Designing a minibinder against a Desulfovibrio ArsR family regulator

The target, an ArsR family transcriptional regulator from Desulfovibrio: MGMNSSYITALPDDWERVARVFSAMGDATRQRILLLFEPGESISLSSLVATVGLSRTAVSHHVNVLVRAGLLIPRRQGKEVLYRRDLPFALEMLDRVRDYALAELAAEQGERS

The starting design, a 63-residue minibinder: SFSKQFRYAIAGILIFEGQEEEKSEELDKSIEEKIEELKKEGDPESEAFASNLEELLERRRKR

The site on the target is mostly helical. F22, M25, L34, L35, L71, L87, A90 and L94 form a hydrophobic surface, accompanied by polar Q31 and charged R32, E38, R85 and R98. The binder meets it mainly with its first and third helices.

All structures and binding effects here come from computation, not experiment. Each step mutates the binder, starting from the working design, which is the best so far, and is compared with it.

1. The first mutation is F to L at position 16, in helix 1, where the ring lies against target M25, L34, L71, R85, L87, A90 and L94. The change is predicted to be harmless, but without a gain it is not kept. Leucine reaches only target M25 and L87, so the full reach of the ring appears dispensable.

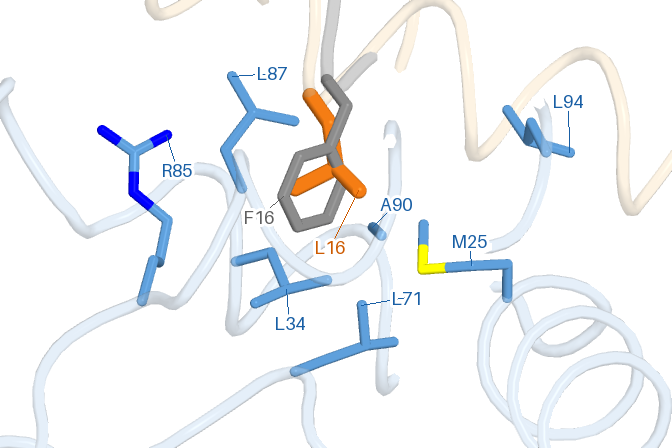
F to L at position 16, with the old side chain gray, the new one orange and target residues, including M25, L87 and L94, blue. These views use one predicted model apiece and draw its polar contacts as dashes; the text counts only contacts that most of the models share.

2. This step combines F to M at position 6 with I to M at position 13. Binder F6 touches target F22 and A101, and I13 touches target L94. Predicted binding is about the same, and neither is kept. M6 retains only target F22, while M13 reaches target F22, L94 and V97. Flexible methionines may simply redistribute the hydrophobic contact.

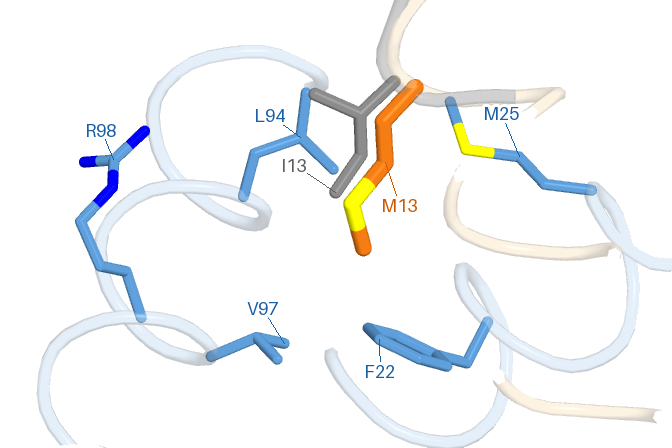
I to M at position 13, beside target F22, L94 and V97.

3. I to V at position 10 comes with R to E at position 59. Binder I10 has no stable target contact, and R59, in helix 3, hydrogen-bonds to the backbone of target L35. The result is a large predicted loss, and both are dropped. V10 stays off the target, and E59 only grazes L35. Glutamate cannot donate that hydrogen bond and may repel target E38, though the valine could share the blame.

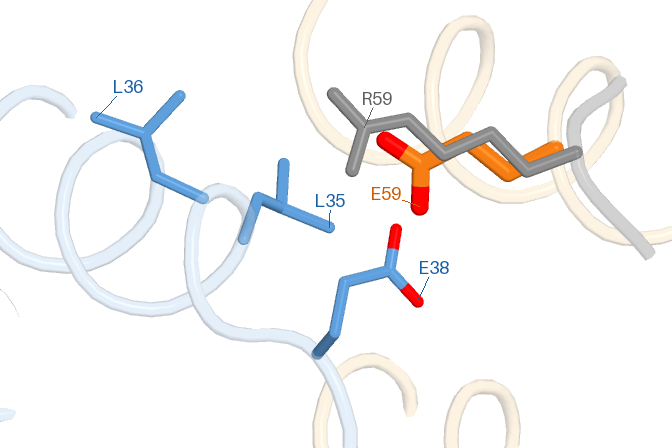
R to E at position 59, near target L35, L36 and E38.

4. E to M at position 17 replaces a helix 1 residue that forms a salt bridge with target R98. It is predicted to diminish binding and is set aside. Methionine finds no lasting partner. Losing the charge pair probably outweighs contacts gained elsewhere, such as a salt bridge from binder R59 to target E38.

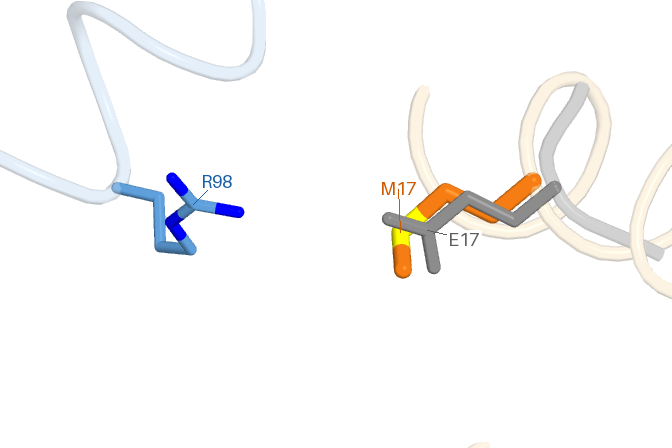
E to M at position 17, with target R98.

5. Next is Q to L at position 5, where the helix 1 glutamine brushes target F22 and G26. This is predicted to be very harmful, so glutamine stays. Leucine rests on target F22, while binder Y8 loses contact with target G26. The position may prefer a polar residue, but the contacts hardly explain so large an effect.

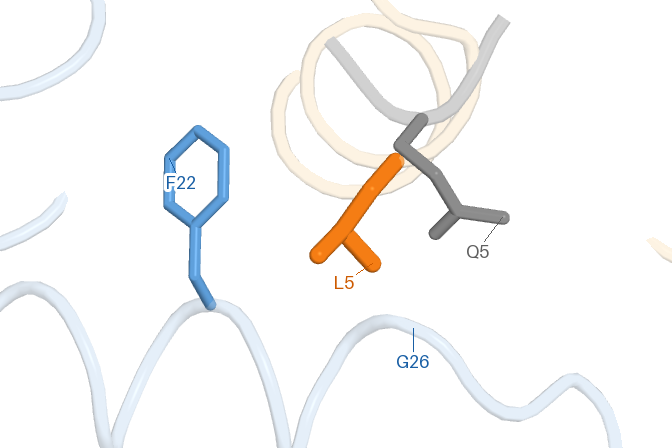
Q to L at position 5, beside target F22 and G26.

6. E to T at position 20 alters the loop after helix 1, where glutamate pairs with target R85 and leans on target L87. The prediction is neutral, and the working design is unchanged. Threonine only skims target L87 and L91, and binder E55 gains contact with target L35. This salt bridge seems to add little on balance.

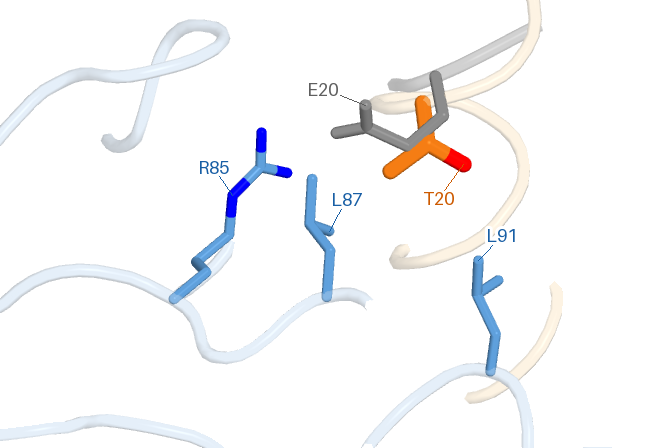
E to T at position 20, near target R85, L87 and L91.

7. E to N at position 17 puts a shorter, neutral amide in place of the partner of target R98. Predicted binding falls sharply, and the mutation is discarded. The binder can no longer be placed reliably on the target. As with methionine, the missing negative charge is a plausible cause.

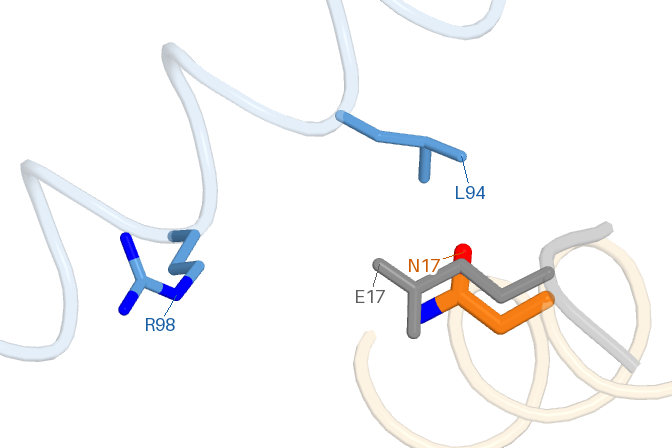
E to N at position 17, with target L94 and R98.

8. E to Q at position 17 is paired with F to N at position 49. Binder E17 pairs with target R98, and F49, in helix 3, covers target G26, D27, A28 and Q31. A large predicted loss rules out the pair. No dependable binding arrangement emerges. Removing either the charge or the broad ring could be responsible.

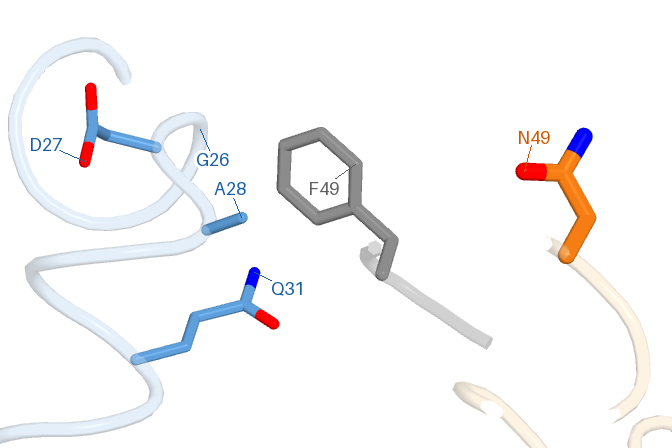
F to N at position 49, overlaid on the earlier design's pose beside target G26, D27, A28 and Q31.

9. The mutation is I to W at position 13, where isoleucine sits against target L94. It is predicted to diminish binding greatly and is not kept. The binder's placement becomes uncertain. Methionine was tolerated here in step 2, which suggests that the rigid, bulky indole exceeds the available room.

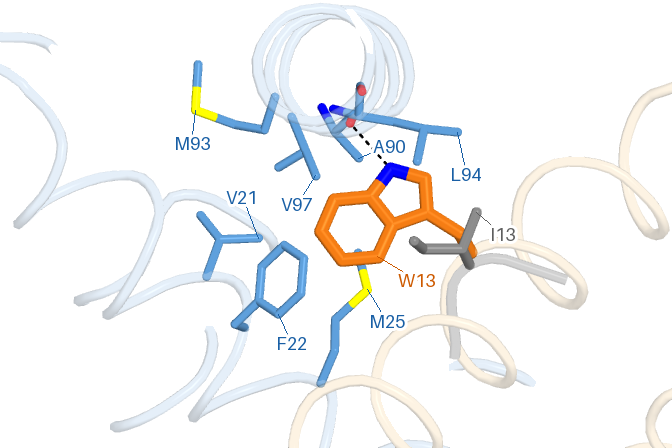
I to W at position 13, among target F22, M25, L94 and V97.

10. F to L at position 16 now joins E to T at position 20. The phenylalanine occupies the patch around target M25, A90 and L94, and the glutamate contacts target R85 and L87. Together they are predicted to boost binding, and both enter the working design. L16 touches target M25, A90 and L94, and T20 settles on target L91. Binder I13, I15 and N52 gain contacts with target F22, M25 and Q31, respectively. Each mutation was neutral alone, so two smaller side chains may let helix 1 seat in a way that one cannot.

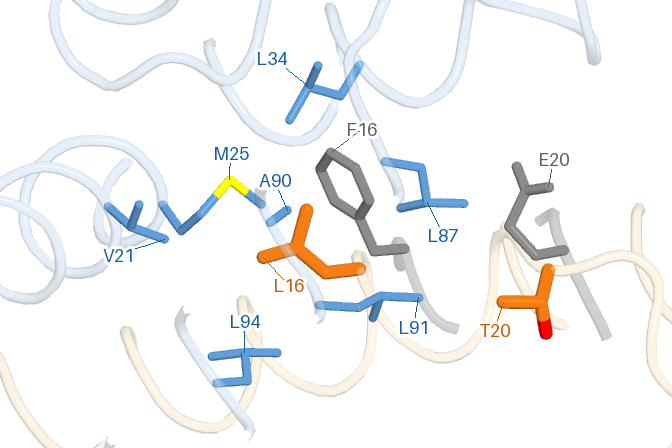
F to L at position 16 and E to T at position 20, with target M25, A90, L91 and L94.

11. R to L at position 59 replaces an arginine that now hydrogen-bonds to the backbone of target L35 and F37, pairs with target E38 and lies near the like charge of target R85. The predicted loss is large, and leucine is rejected. The model gives no trustworthy complex, probably because leucine supplies neither the hydrogen bonds nor the charge.

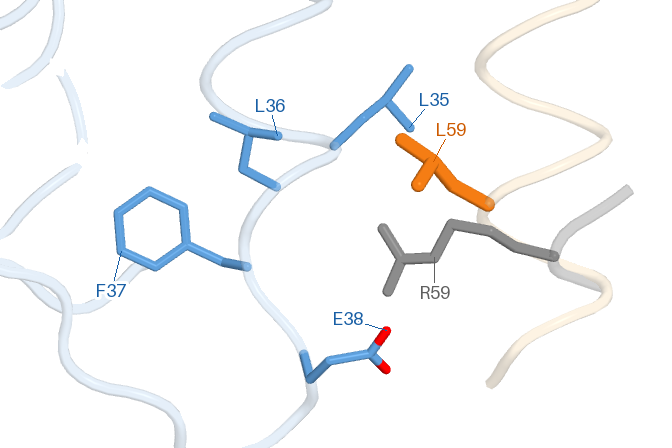
R to L at position 59, overlaid on the earlier design's pose near target L35, F37 and E38.

12. R to K at position 59 exchanges the same arginine, with its backbone bonds and salt bridge, for another cation. It is predicted to be helpful and is carried forward. Lysine keeps the bond to the target L35 backbone and the bridge to target E38. It is no longer close to target R85, so reduced repulsion may explain the gain.

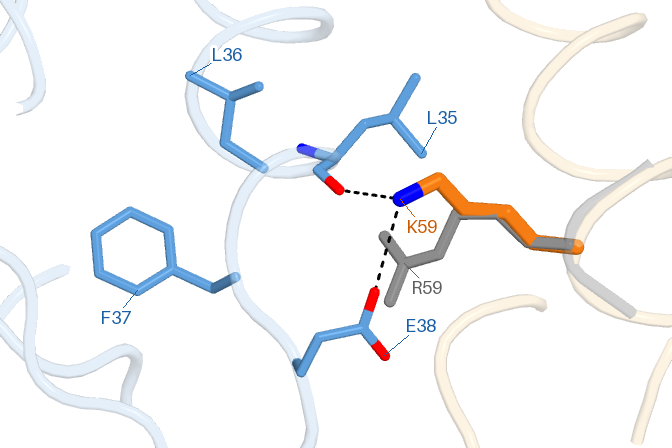
R to K at position 59, near target L35, F37 and E38.

13. In helix 3, A to G at position 48 accompanies L to T at position 56. The alanine lightly touches target A28, and the leucine rests on target L35. The pair is predicted to be very harmful and is dropped. G48 still grazes target A28, T56 scarcely reaches target L35, and binder I15 loses target M25. Poorer hydrophobic cover and a helix loosened by glycine could both contribute.

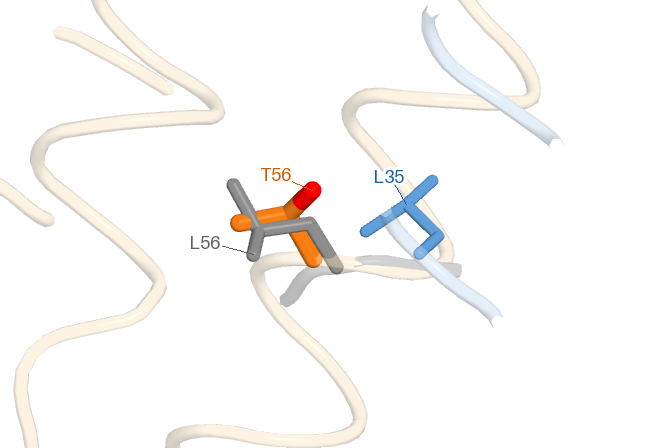
L to T at position 56, with target L35.

14. L to V at position 16 shortens a side chain that now contacts target M25, L71, A90 and L94. A predicted loss follows, so leucine stays. Valine trades target L71 for L91 and keeps the rest. Compared with leucine or phenylalanine, it may reach too little of the patch, and its beta branching suits a helix less well.

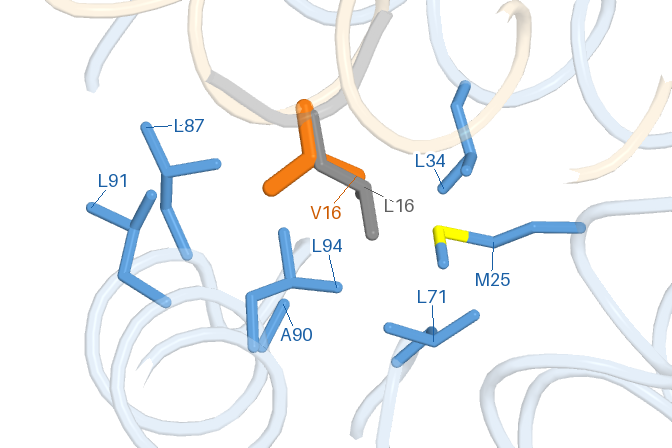
L to V at position 16, among target M25, L71, A90, L91 and L94.

15. E to M at position 17 returns, in a working design whose glutamate only brushes target L91, L94 and R98. It is again predicted to be harmful and is left out. Methionine makes just a glancing contact with target L94. The contacts explain little, though attraction to target R98 may matter even without a steady salt bridge.

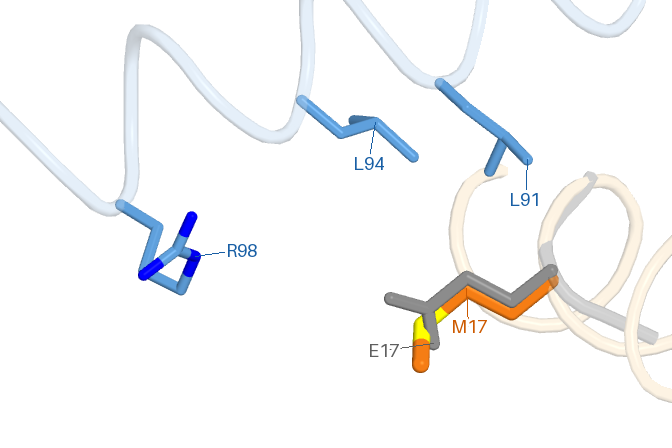
E to M at position 17, beside target L91, L94 and R98.

16. N to Y at position 52 changes a helix 3 residue that hydrogen-bonds to target Q31 and the A28 backbone while touching target R32 and L35. Predicted binding drops steeply, and asparagine is retained. The variant has no reliable position on the target. Tyrosine is probably too large to reproduce these close polar contacts.

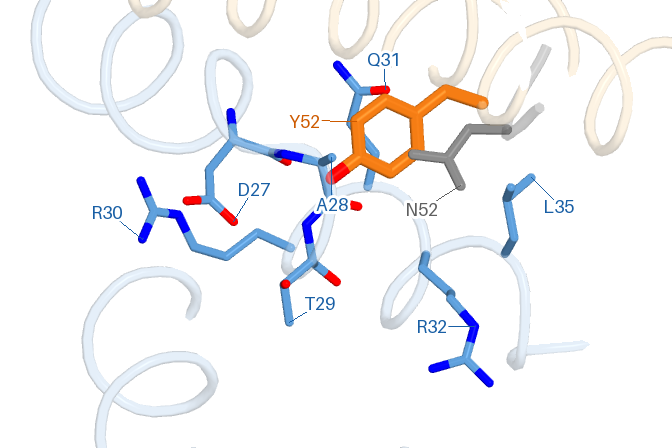
N to Y at position 52, overlaid on the earlier design's pose by target A28, Q31, R32 and L35.

17. Q to E at position 19 comes with F to Y at position 49. The glutamine hydrogen-bonds to the target L34 backbone and touches target R85 and L87, and the ring covers target G26, D27, A28 and Q31. The pair is predicted to be harmless but no better, and is not adopted. E19 swaps its backbone bond for a salt bridge with target R85, and Y49 adds bonds to the target G26 and A28 backbone. Binder K59 gains a bond to the target F37 backbone, but loses target E38 and nears target R85. These changes may cancel.

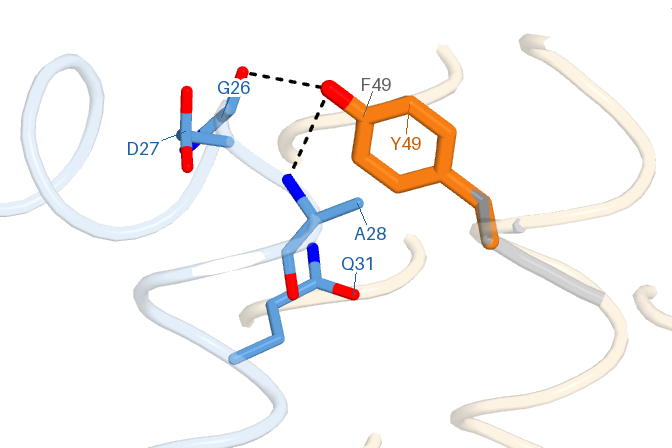
F to Y at position 49, with target G26, D27, A28 and Q31.

18. A to E at position 9 lengthens a helix 1 residue that touches target F22. The outcome is a predicted gain, and glutamate joins the working design. It lies against target F22 and G26, and binder Q5 now hydrogen-bonds to the target G26 backbone. No salt bridge appears, so added reach may matter more than charge.

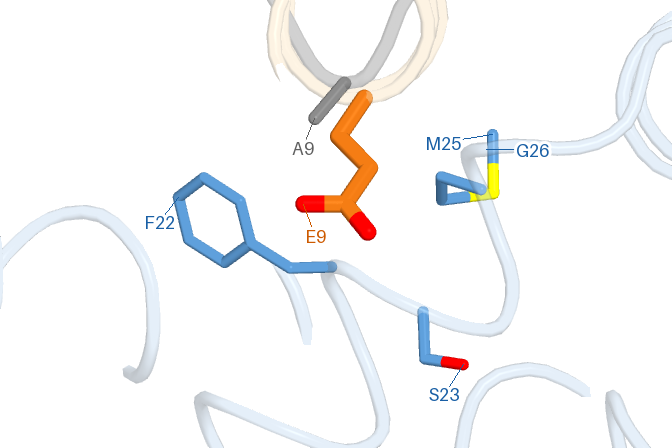
A to E at position 9, beside target F22, S23, M25 and G26.

19. N to H at position 52 replaces the amide that bonds to target Q31 and the A28 backbone and touches target L35. It is predicted to diminish binding severely and is discarded. As with tyrosine, the complex cannot be modelled with confidence, suggesting that even a small polar ring fits poorly here.

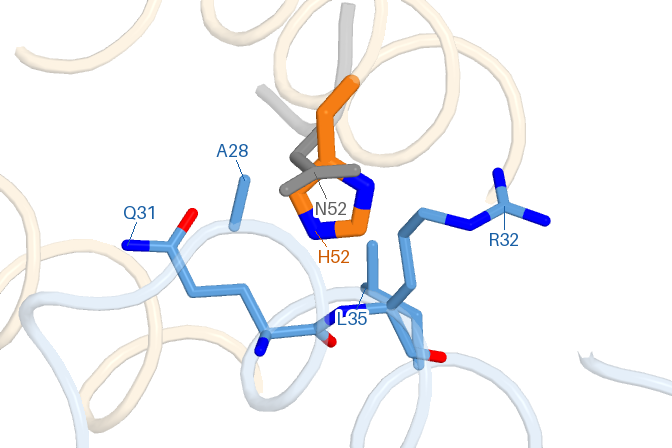
N to H at position 52, overlaid on the earlier design's pose by target A28, Q31, R32 and L35.

The best design overall is the working design from step 18: SFSKQFRYEIAGILILEGQTEEKSEELDKSIEEKIEELKKEGDPESEAFASNLEELLEKRRKR

It carries A to E at position 9, F to L at position 16, E to T at position 20 and R to K at position 59. It is predicted to bind far better than the starting design, with a confidently modelled interface.

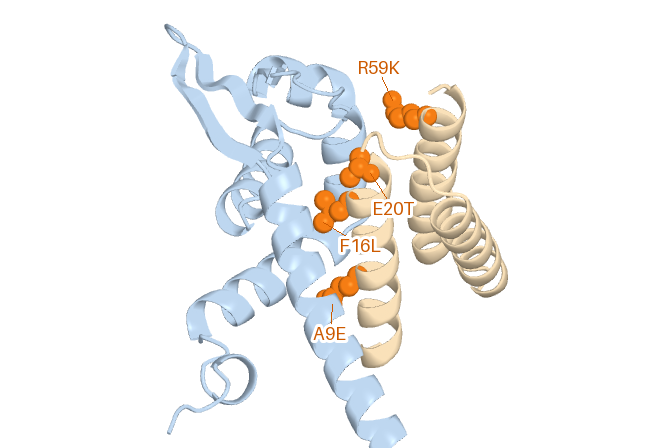
The final complex, with the target pale blue, the binder pale orange and side chains that differ from the start as orange spheres.

The predictions favor a hydrophobic face on binder helix 1, with I13, I15 and L16 against target F22, M25, L35 and L94. Medium-sized side chains suit it: tryptophan at 13 and valine at 16 fare poorly, and leucine at 16 helps in combination with threonine at 20. Around this face, the predictions favor binder Q5 and E9 near target G26, glutamate at 17 facing target R98, and a polar residue at 19 beside target R85.

On helix 3, they favor an aromatic ring at 49 over target G26 to A28, asparagine at 52 bonding to target A28 and Q31, and leucine at 56 on target L35, although positions 49 and 56 were changed only in paired mutations. Position 59 does best with a positive charge near target E38, with lysine ahead of arginine. The predictions argue against leucine at 5, a neutral residue at 17, a ring at 52, and a hydrophobic or acidic residue at 59.